The surface this binder covers on its target, a DUF433 domain-containing protein from Cyanophyceae, is built from several helices and the loops beside them, and it mixes nonpolar side chains, charged ones and exposed backbone. Every structure here is computed, and each effect on binding reflects how a prediction rates the interface rather than any measurement.

The target: MNAKLVESLVQAIESLPPEDYALFQEQLATRSVQKTPGVCGGHARIRSTRIPIWTLISLQHQGADDNELLHNFPGLTPSDLTVARAYYASHAEEIDSAIADIHDSEVPGEEEKTSQILTITQN

The starting binder, a 67-residue minibinder: GSSEEENRKFRRLYILVIKGYQEYAESGDLTEEEVIEKVIEKIREEIGSIDPKMEKKARKIVKILFD

The predicted pose of the binder on its target:
Amino acid sequence: MNAKLVESLVQAIESLPPEDYALFQEQLATRSVQKTPGVCGGHARIRSTRIPIWTLISLQHQGADDNELLHNFPGLTPSDLTVARAYYASHAEEIDSAIADIHDSEVPGEEEKTSQILTITQN
Amino acid sequence: GSSEEENRKFRRLYILVIKGYQEYAESGDLTEEEVIEKVIEKIREEIGSIDPKMEKKARKIVKILFD
């Protein structure tokens, strides 16, 4: 750990004029989400991790809170979860489509006539 | 089971699939099929058993992650 370096960086960032601080924030956000062919199917992922944003959003939709996510993915930080939610807010169609592809592959297309059957899960 | 129990099982499934993918795909030494089999093995070790529906979903997720 290089605490002196970290402190120097913080002081430099705090000294930025408003327009440069906005540019810094924009550039940092750009690096906080990556898409790479052949990694996570090219889906948006957190930084350079193999954790897709669609997974984090799907788990949240299923009831996971931030503590459950951070516990299960120790390479994530609270800032990463904020980034995932912000990305989703501005790319909802992209992320919803990725989640739907997973959901459709598991859930059959017979929605109406099988609703009662969905409550019977023996087999 | 209950809807709460089923939701918890699927959350655990997603988590275990992604963690396995991170672990087994990172080196680049394993094929998609080898990663799938290791992920399924890890899930069975962690949650005891995996029904056919959960296994099919796990395999599908890994395949999508290799696209």
């Amino acid at each position: 750990m290089n605490a002196k370096l970290v402190e120097s960086l913080v002081q430099a960032i705090e000294s930025l004029p408003p327009e440069d601080y906005a540019l810094f924030q924009e550039q940092l956000a750009t690096r906080s989400v990556q898409k790479t062919p052949g990694v996570c199917g090219g889906h948006a992922r957190i930084r350079s991790t193999r954790i897709p944003i669609w997974t984090l959003i799907s788990l949240q939709h299923q009831g996971a809170d931030d503590n459950e996510l951070l516990h299960n993915f120790p390479g994530l930080t609270p800032s990463d979860l904020t980034v995932a939610r912000a990305y989703y807010a501005s790319h909802a169609e992209e992320i919803d489509s990725a989640i739907a592809d997973i959901h459709d592959s598991e859930v059959p297309g017979e929605e109406e006539k099988t609703s009662q059957i969905l409550t019977i899960t023996q087999n | 089971g209950s809807s709460e129990e089923e939701n918890r099982k699927f959350r655990r499934l997603y988590i275990l699939v992604i963690k396995g993918y991170q672990e087994y795909a990172e080196s680049g030494d394993l094929t998609e099929e080898e990663v799938i089999e290791k992920v399924i093995e890890k899930i069975r070790e962690e949650i005891g058993s995996i029904d056919p529906k959960m296994e099919k979903k796990a395999r599908k997720i890994v395949k999508i992650l290799f696209d």

Each step makes substitutions in the running best and is compared with it.

Q: If we swap in R11K, Y14F and I18L, does the binder hold the target any differently?

A: Yes, its predicted hold weakens. All three sit on the binder's first helix. Lys11 preserves arginine's salt bridge to the target's Glu68 but no longer reaches Leu59 or Gly63. Phe14 retains tyrosine's packing, while Leu18 loses the target's Ile51 and Pro52. Lost packing may be the cost, though no one substitution can be blamed.

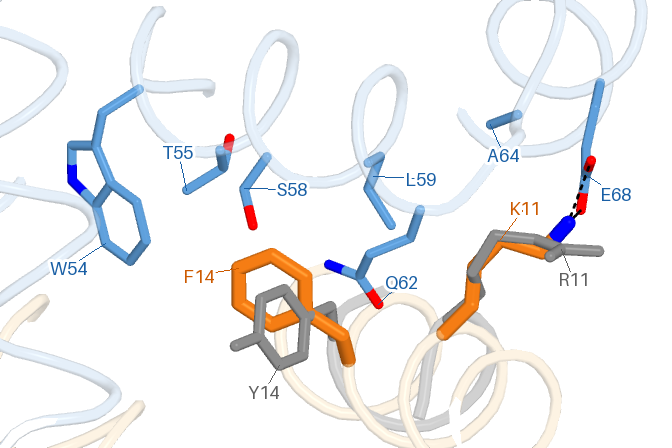
R11K and Y14F near the target's Trp54, Leu59 and Glu68, with old side chains gray, new ones orange and target residues blue. The close-ups each come from a single predicted structure, whose polar contacts are dashed; the text goes by what most predictions agree on, which may be fewer bonds.

Q: I61G with L65F, in the third helix: good idea or bad idea?

A: Bad idea, by the prediction; binding drops sharply. The binder's Ile61 lies against the target's Trp54 and Ile102, and Leu65 meets the Cys40–Gly41 loop. The variant cannot be placed with confidence, so its contacts are unknown. Glycine removes a nonpolar side chain and can loosen a helix, while phenylalanine may crowd the loop.

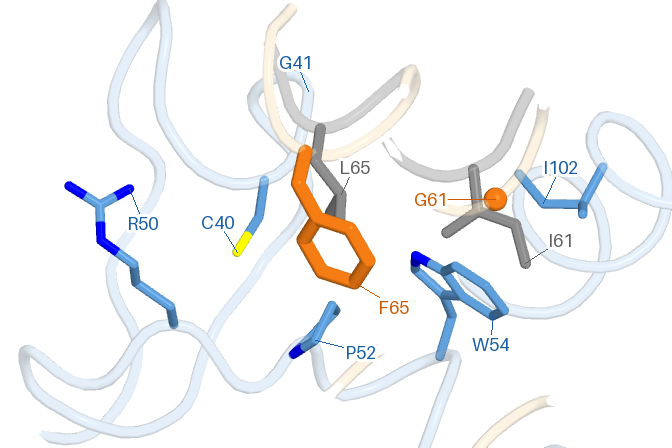
I61G and L65F beside the target's Cys40, Gly41, Trp54 and Ile102.

Q: Would K57I and I61Q together be a gain or a loss?

A: A predicted loss. In the third helix, Ile57 gives up lysine's salt bridge to the target's Glu106, polar Gln61 finds no stable contact, and the binder shifts position. A nonpolar patch probably suits glutamine poorly, but the two effects are entangled.

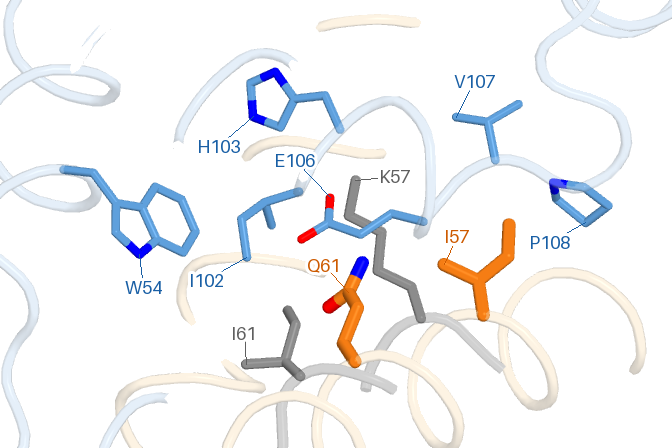
K57I and I61Q with the target's Trp54, Ile102 and Glu106.

Q: Would you keep or drop a variant with A25N, K56R and F66L?

A: Either way; predicted binding hardly shifts, and the running best stays. The binder's position 25 only grazes the target's Arg50 before and after, 56 has no lasting contact, and 66 loses a faint touch on Gly41. These side chains seem peripheral in this design.

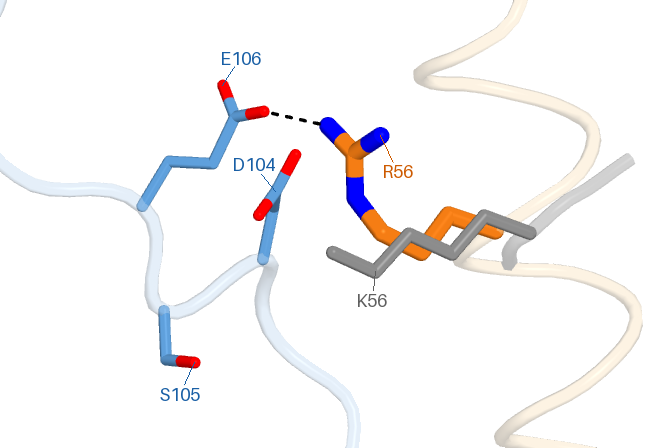
K56R near the target's Asp104, Ser105 and Glu106.

Q: Suppose we introduce I15D. What happens to binding?

A: It is predicted to fall steeply. The binder's Ile15, on the first helix, nestles against the target's Leu59, Asn72 and Phe73. With aspartate, no reliable arrangement of the complex emerges. The likely reason is that a short, charged group cannot replace isoleucine's nonpolar bulk and is costly to bury.

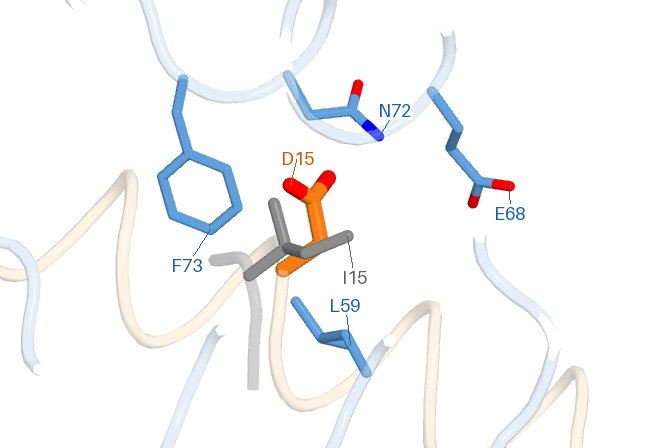
I15D among the target's Leu59, Glu68, Asn72 and Phe73.

Q: Does N7R change the binder's hold?

A: Not really; the prediction is much as before, so we leave it out. Early in the first helix, arginine rests against the target's Gln62, which asparagine only brushes. Meanwhile the binder's Lys57 loses touch with the target's Ile102. An added contact need not be an improvement.

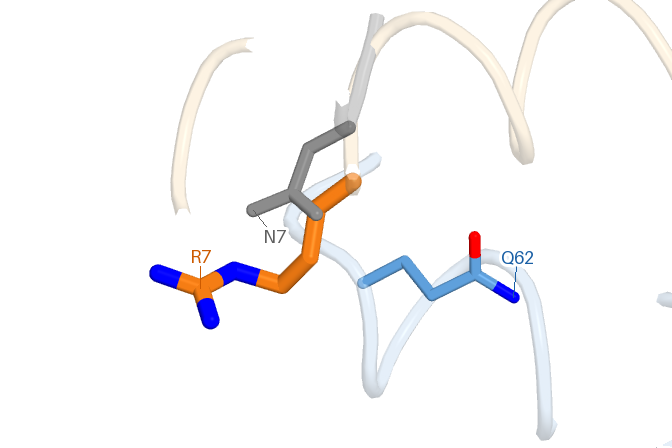
N7R next to the target's Gln62.

Q: What about F10L, K60R and I64K: good idea or bad?

A: Good idea; predicted affinity rises, and this becomes the running best. Leu10 leaves the target's Glu106 and just skims Gln62. On the third helix, Arg60 trades packing on the target's Ser105 for a salt bridge to Asp104. Lys64 still leans on the target's Ile102, as isoleucine does, and adds a salt bridge to Asp101. Charge pairing plausibly helps along this acidic stretch, though the credit belongs to the set.

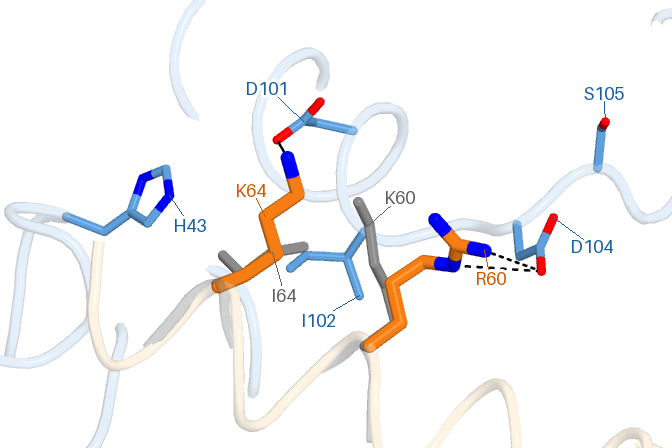
K60R and I64K facing the target's Asp101, Ile102 and Asp104.

Q: Gain or loss for I61L with D67F?

A: A loss, as modelled. The binder's Leu61 touches the same target residues as isoleucine, Trp54 and Ile102. At the binder's tail, Phe67, like aspartate, only skirts the target's loop around Gly41. The contacts do not explain the decline.

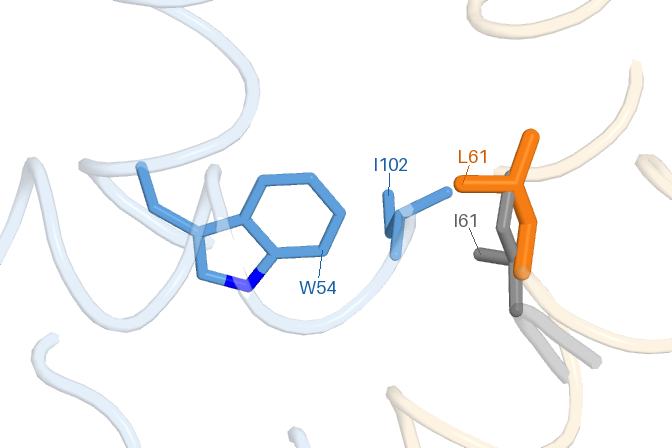
I61L against the target's Trp54 and Ile102.

Q: Keep or drop K19Q with D67Q?

A: Keep them; predicted binding improves, giving a new running best. On the first helix, Gln19 repeats lysine's hydrogen bond to the backbone of the target's Asn72 and its packing on Phe73. The previously loose tail now bonds, backbone to backbone, with the target's Gly38. The binder's Tyr14 and Lys57 also engage the target's Ile102. Better seating may be the reason, but neither substitution is tested alone.

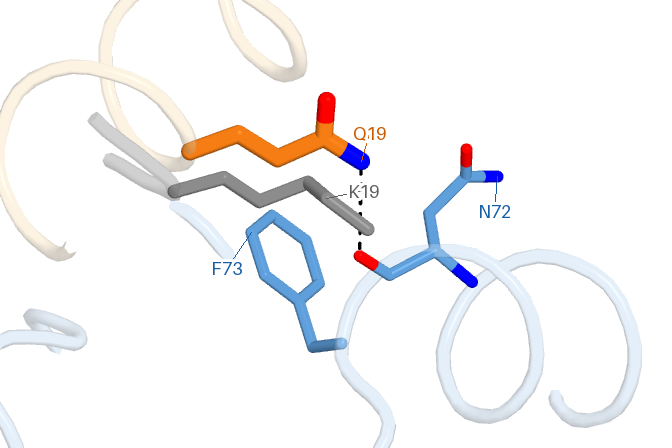
K19Q beside the target's Asn72 and Phe73.

Q: What happens if we introduce I18M and E41S?

A: Predicted binding decreases. The binder's Met18 keeps the target's Pro52, Thr55 and Phe73 but loses Ile51, and the binder's Glu26 loses a salt bridge to the target's Arg50. Position 41, in the second helix, makes no steady contact either way. Flexible methionine may fit less snugly than isoleucine, although serine could also affect the fold.

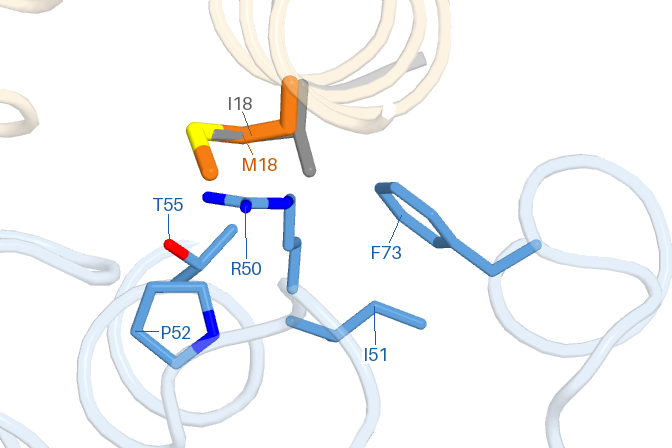
I18M with the target's Ile51, Pro52, Thr55 and Phe73.

Q: On the present running best, does N7R make the binder hold differently?

A: Not really; computed binding stays about level, and Asn7 remains. Arginine again settles on the target's Gln62, while the binder's Tyr14 and Lys57 lose their contacts with the target's Ile102, perhaps offsetting any benefit.

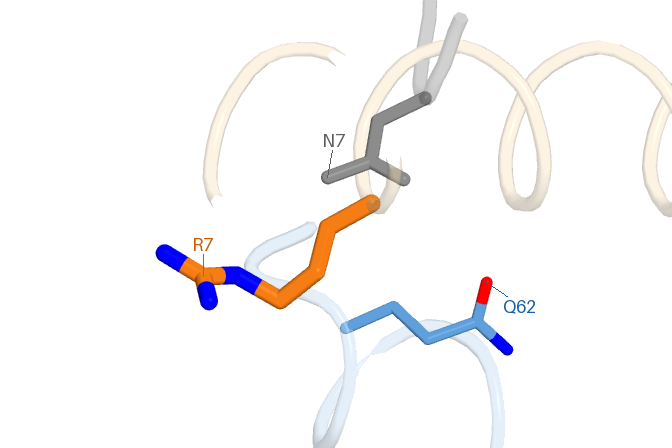
N7R alongside the target's Gln62.

Q: Is K57I on its own a good idea or a bad one?

A: A good one; affinity is predicted to rise, and we carry it forward. This is surprising, because lysine hydrogen-bonds to the backbone of the target's Ile102 and His103, whereas isoleucine hardly reaches them. The benefit may be indirect: the binder's Tyr14 gains a hydrogen bond to the target's Ser58, and Lys64 gains packing on the target's His43. This casts suspicion on I61Q in the earlier pairing, though the background differs.

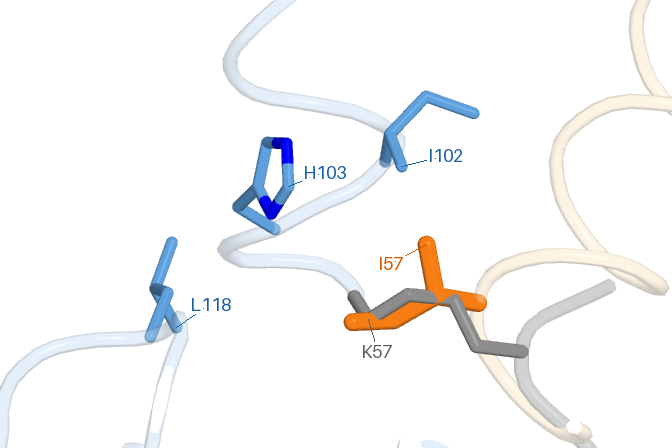
K57I near the target's Ile102 and His103.

Q: Would R11L with K64Y be a gain or a loss?

A: A large predicted loss. The binder's Leu11 still touches the target's Leu59 and Ala64 but cannot form arginine's salt bridge to Glu68. Tyr64 replaces lysine's salt bridge to the target's Asp101 with hydrogen bonds to it and His43, and the binder moves. Losing charge pairs on both helices may outweigh the new contacts.

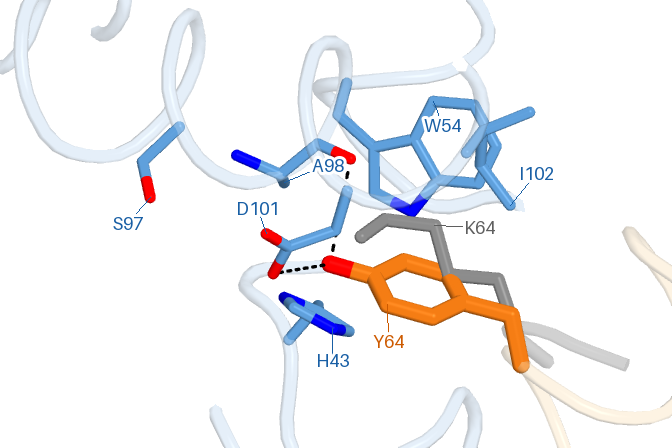
K64Y among the target's His43, Trp54, Asp101 and Ile102.

Q: Would you keep or drop R11H?

A: Drop it; predicted binding suffers badly. Histidine hydrogen-bonds to the target's Gln62 and Glu68, but the salt bridge goes, along with packing on Gln62 and Gly63. The binder's Ile15 also slips off the target's Phe73. This lone substitution suggests that the site needs arginine's combination of reach and charge.

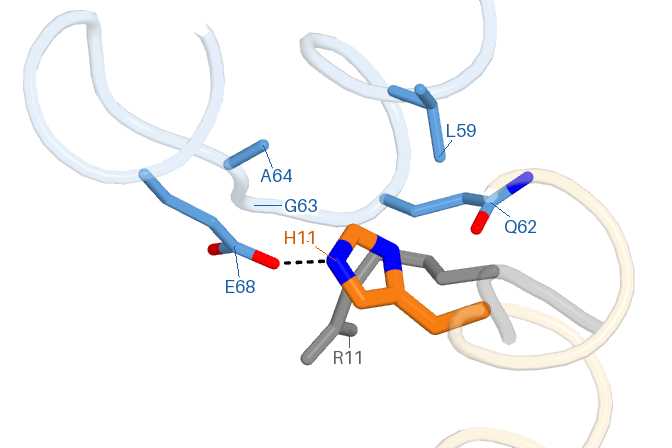
R11H with the target's Leu59, Gln62 and Glu68.

Q: Suppose we make I18T and Q22F. What does binding do?

A: It decreases greatly in the prediction. The binder's smaller, more polar Thr18 keeps the target's Phe73 but loses Thr55. Phe22 lies on the target's Arg50 and Ile51 just as glutamine does, yet the binder's neighbouring Tyr21 loses its packing and hydrogen bond with the target's Cys40. Either substitution could be unseating this part of the first helix.

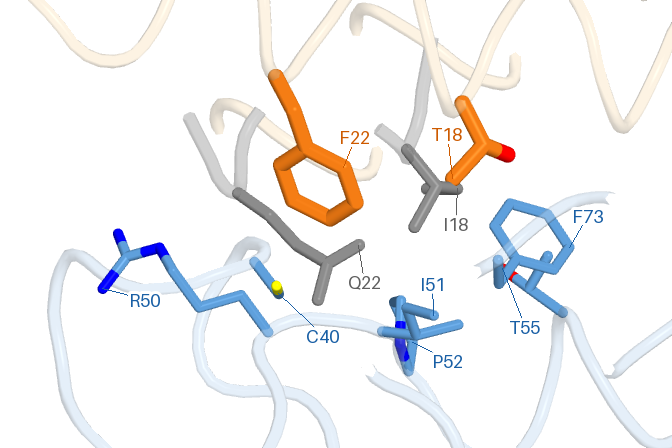
I18T and Q22F near the target's Arg50, Ile51, Thr55 and Phe73.

Q: If we swap in I15T, K64M and Q67H, does the hold change?

A: Yes, the modelled hold is far weaker. The binder's Thr15 no longer reaches the target's Leu59. Uncharged Met64 abandons the target's Asp101 and Ile102 for the Cys40 loop, and His67 makes backbone bonds with the target's Gly38 and Val39. These loop contacts apparently cannot repay the lost packing and charge pairing.

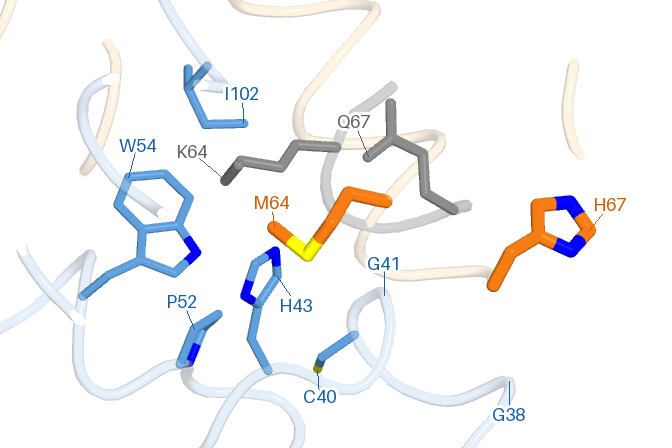
K64M and Q67H by the target's Gly38, Cys40, His43 and Trp54.

Q: R11Y, A25V and K56R: good idea or bad?

A: Bad idea; predicted binding drops a long way. The binder's Tyr11 loses the target's Glu68 altogether. Val25 sits more firmly than alanine on the target's Arg50, while Arg56 gives up the salt bridge that Lys56 makes to the target's Glu110 in this background. Given the histidine result, losing Arg11 is the leading suspect.

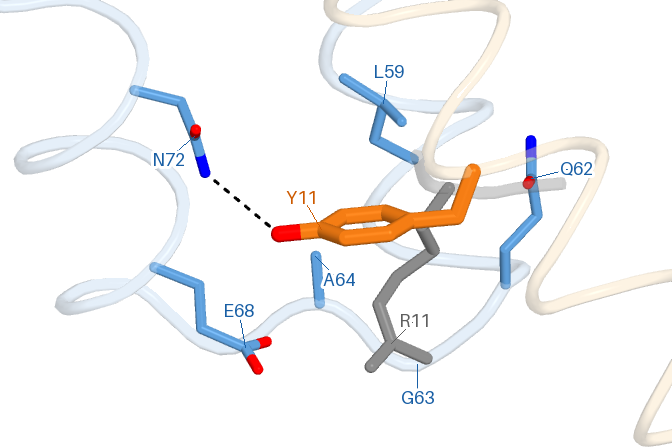
R11Y beside the target's Leu59, Gln62, Ala64 and Glu68.

The best design overall carries F10L, K19Q, K57I, K60R, I64K and D67Q. Its predicted interface is confident and rates far above the starting one.

Its sequence: GSSEEENRKLRRLYILVIQGYQEYAESGDLTEEEVIEKVIEKIREEIGSIDPKMEKIARRIVKKLFQ

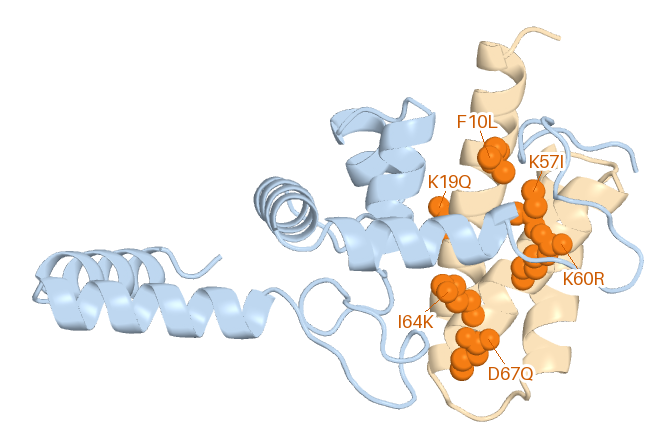
The final complex, with the target pale blue, the binder pale orange and side chains that differ from the start as orange spheres.

So what does this target want? On the binder's first helix, the predictions favor arginine at 11, spanning the target's Leu59, Gln62 and Glu68, and isoleucine at 15, against Leu59 and Phe73. These have the clearest support, from single substitutions. They also favor isoleucine at binder positions 18 and 61, where every replacement fares worse, though always alongside other changes. The binder's Tyr14 and Tyr21 combine packing with hydrogen bonds, and Leu65 meets the target's Cys40 loop.

On the third helix, the predictions favor isoleucine at 57 and, as part of a group, arginine at 60 and lysine at 64, the latter paired with the target's Asp101. Glutamines at binder positions 19 and 67 are favored as a pair. The things to avoid are charged or small polar side chains at the binder's nonpolar contacts, giving up the positive charges at 11 and 64, and assuming that more contacts mean tighter predicted binding.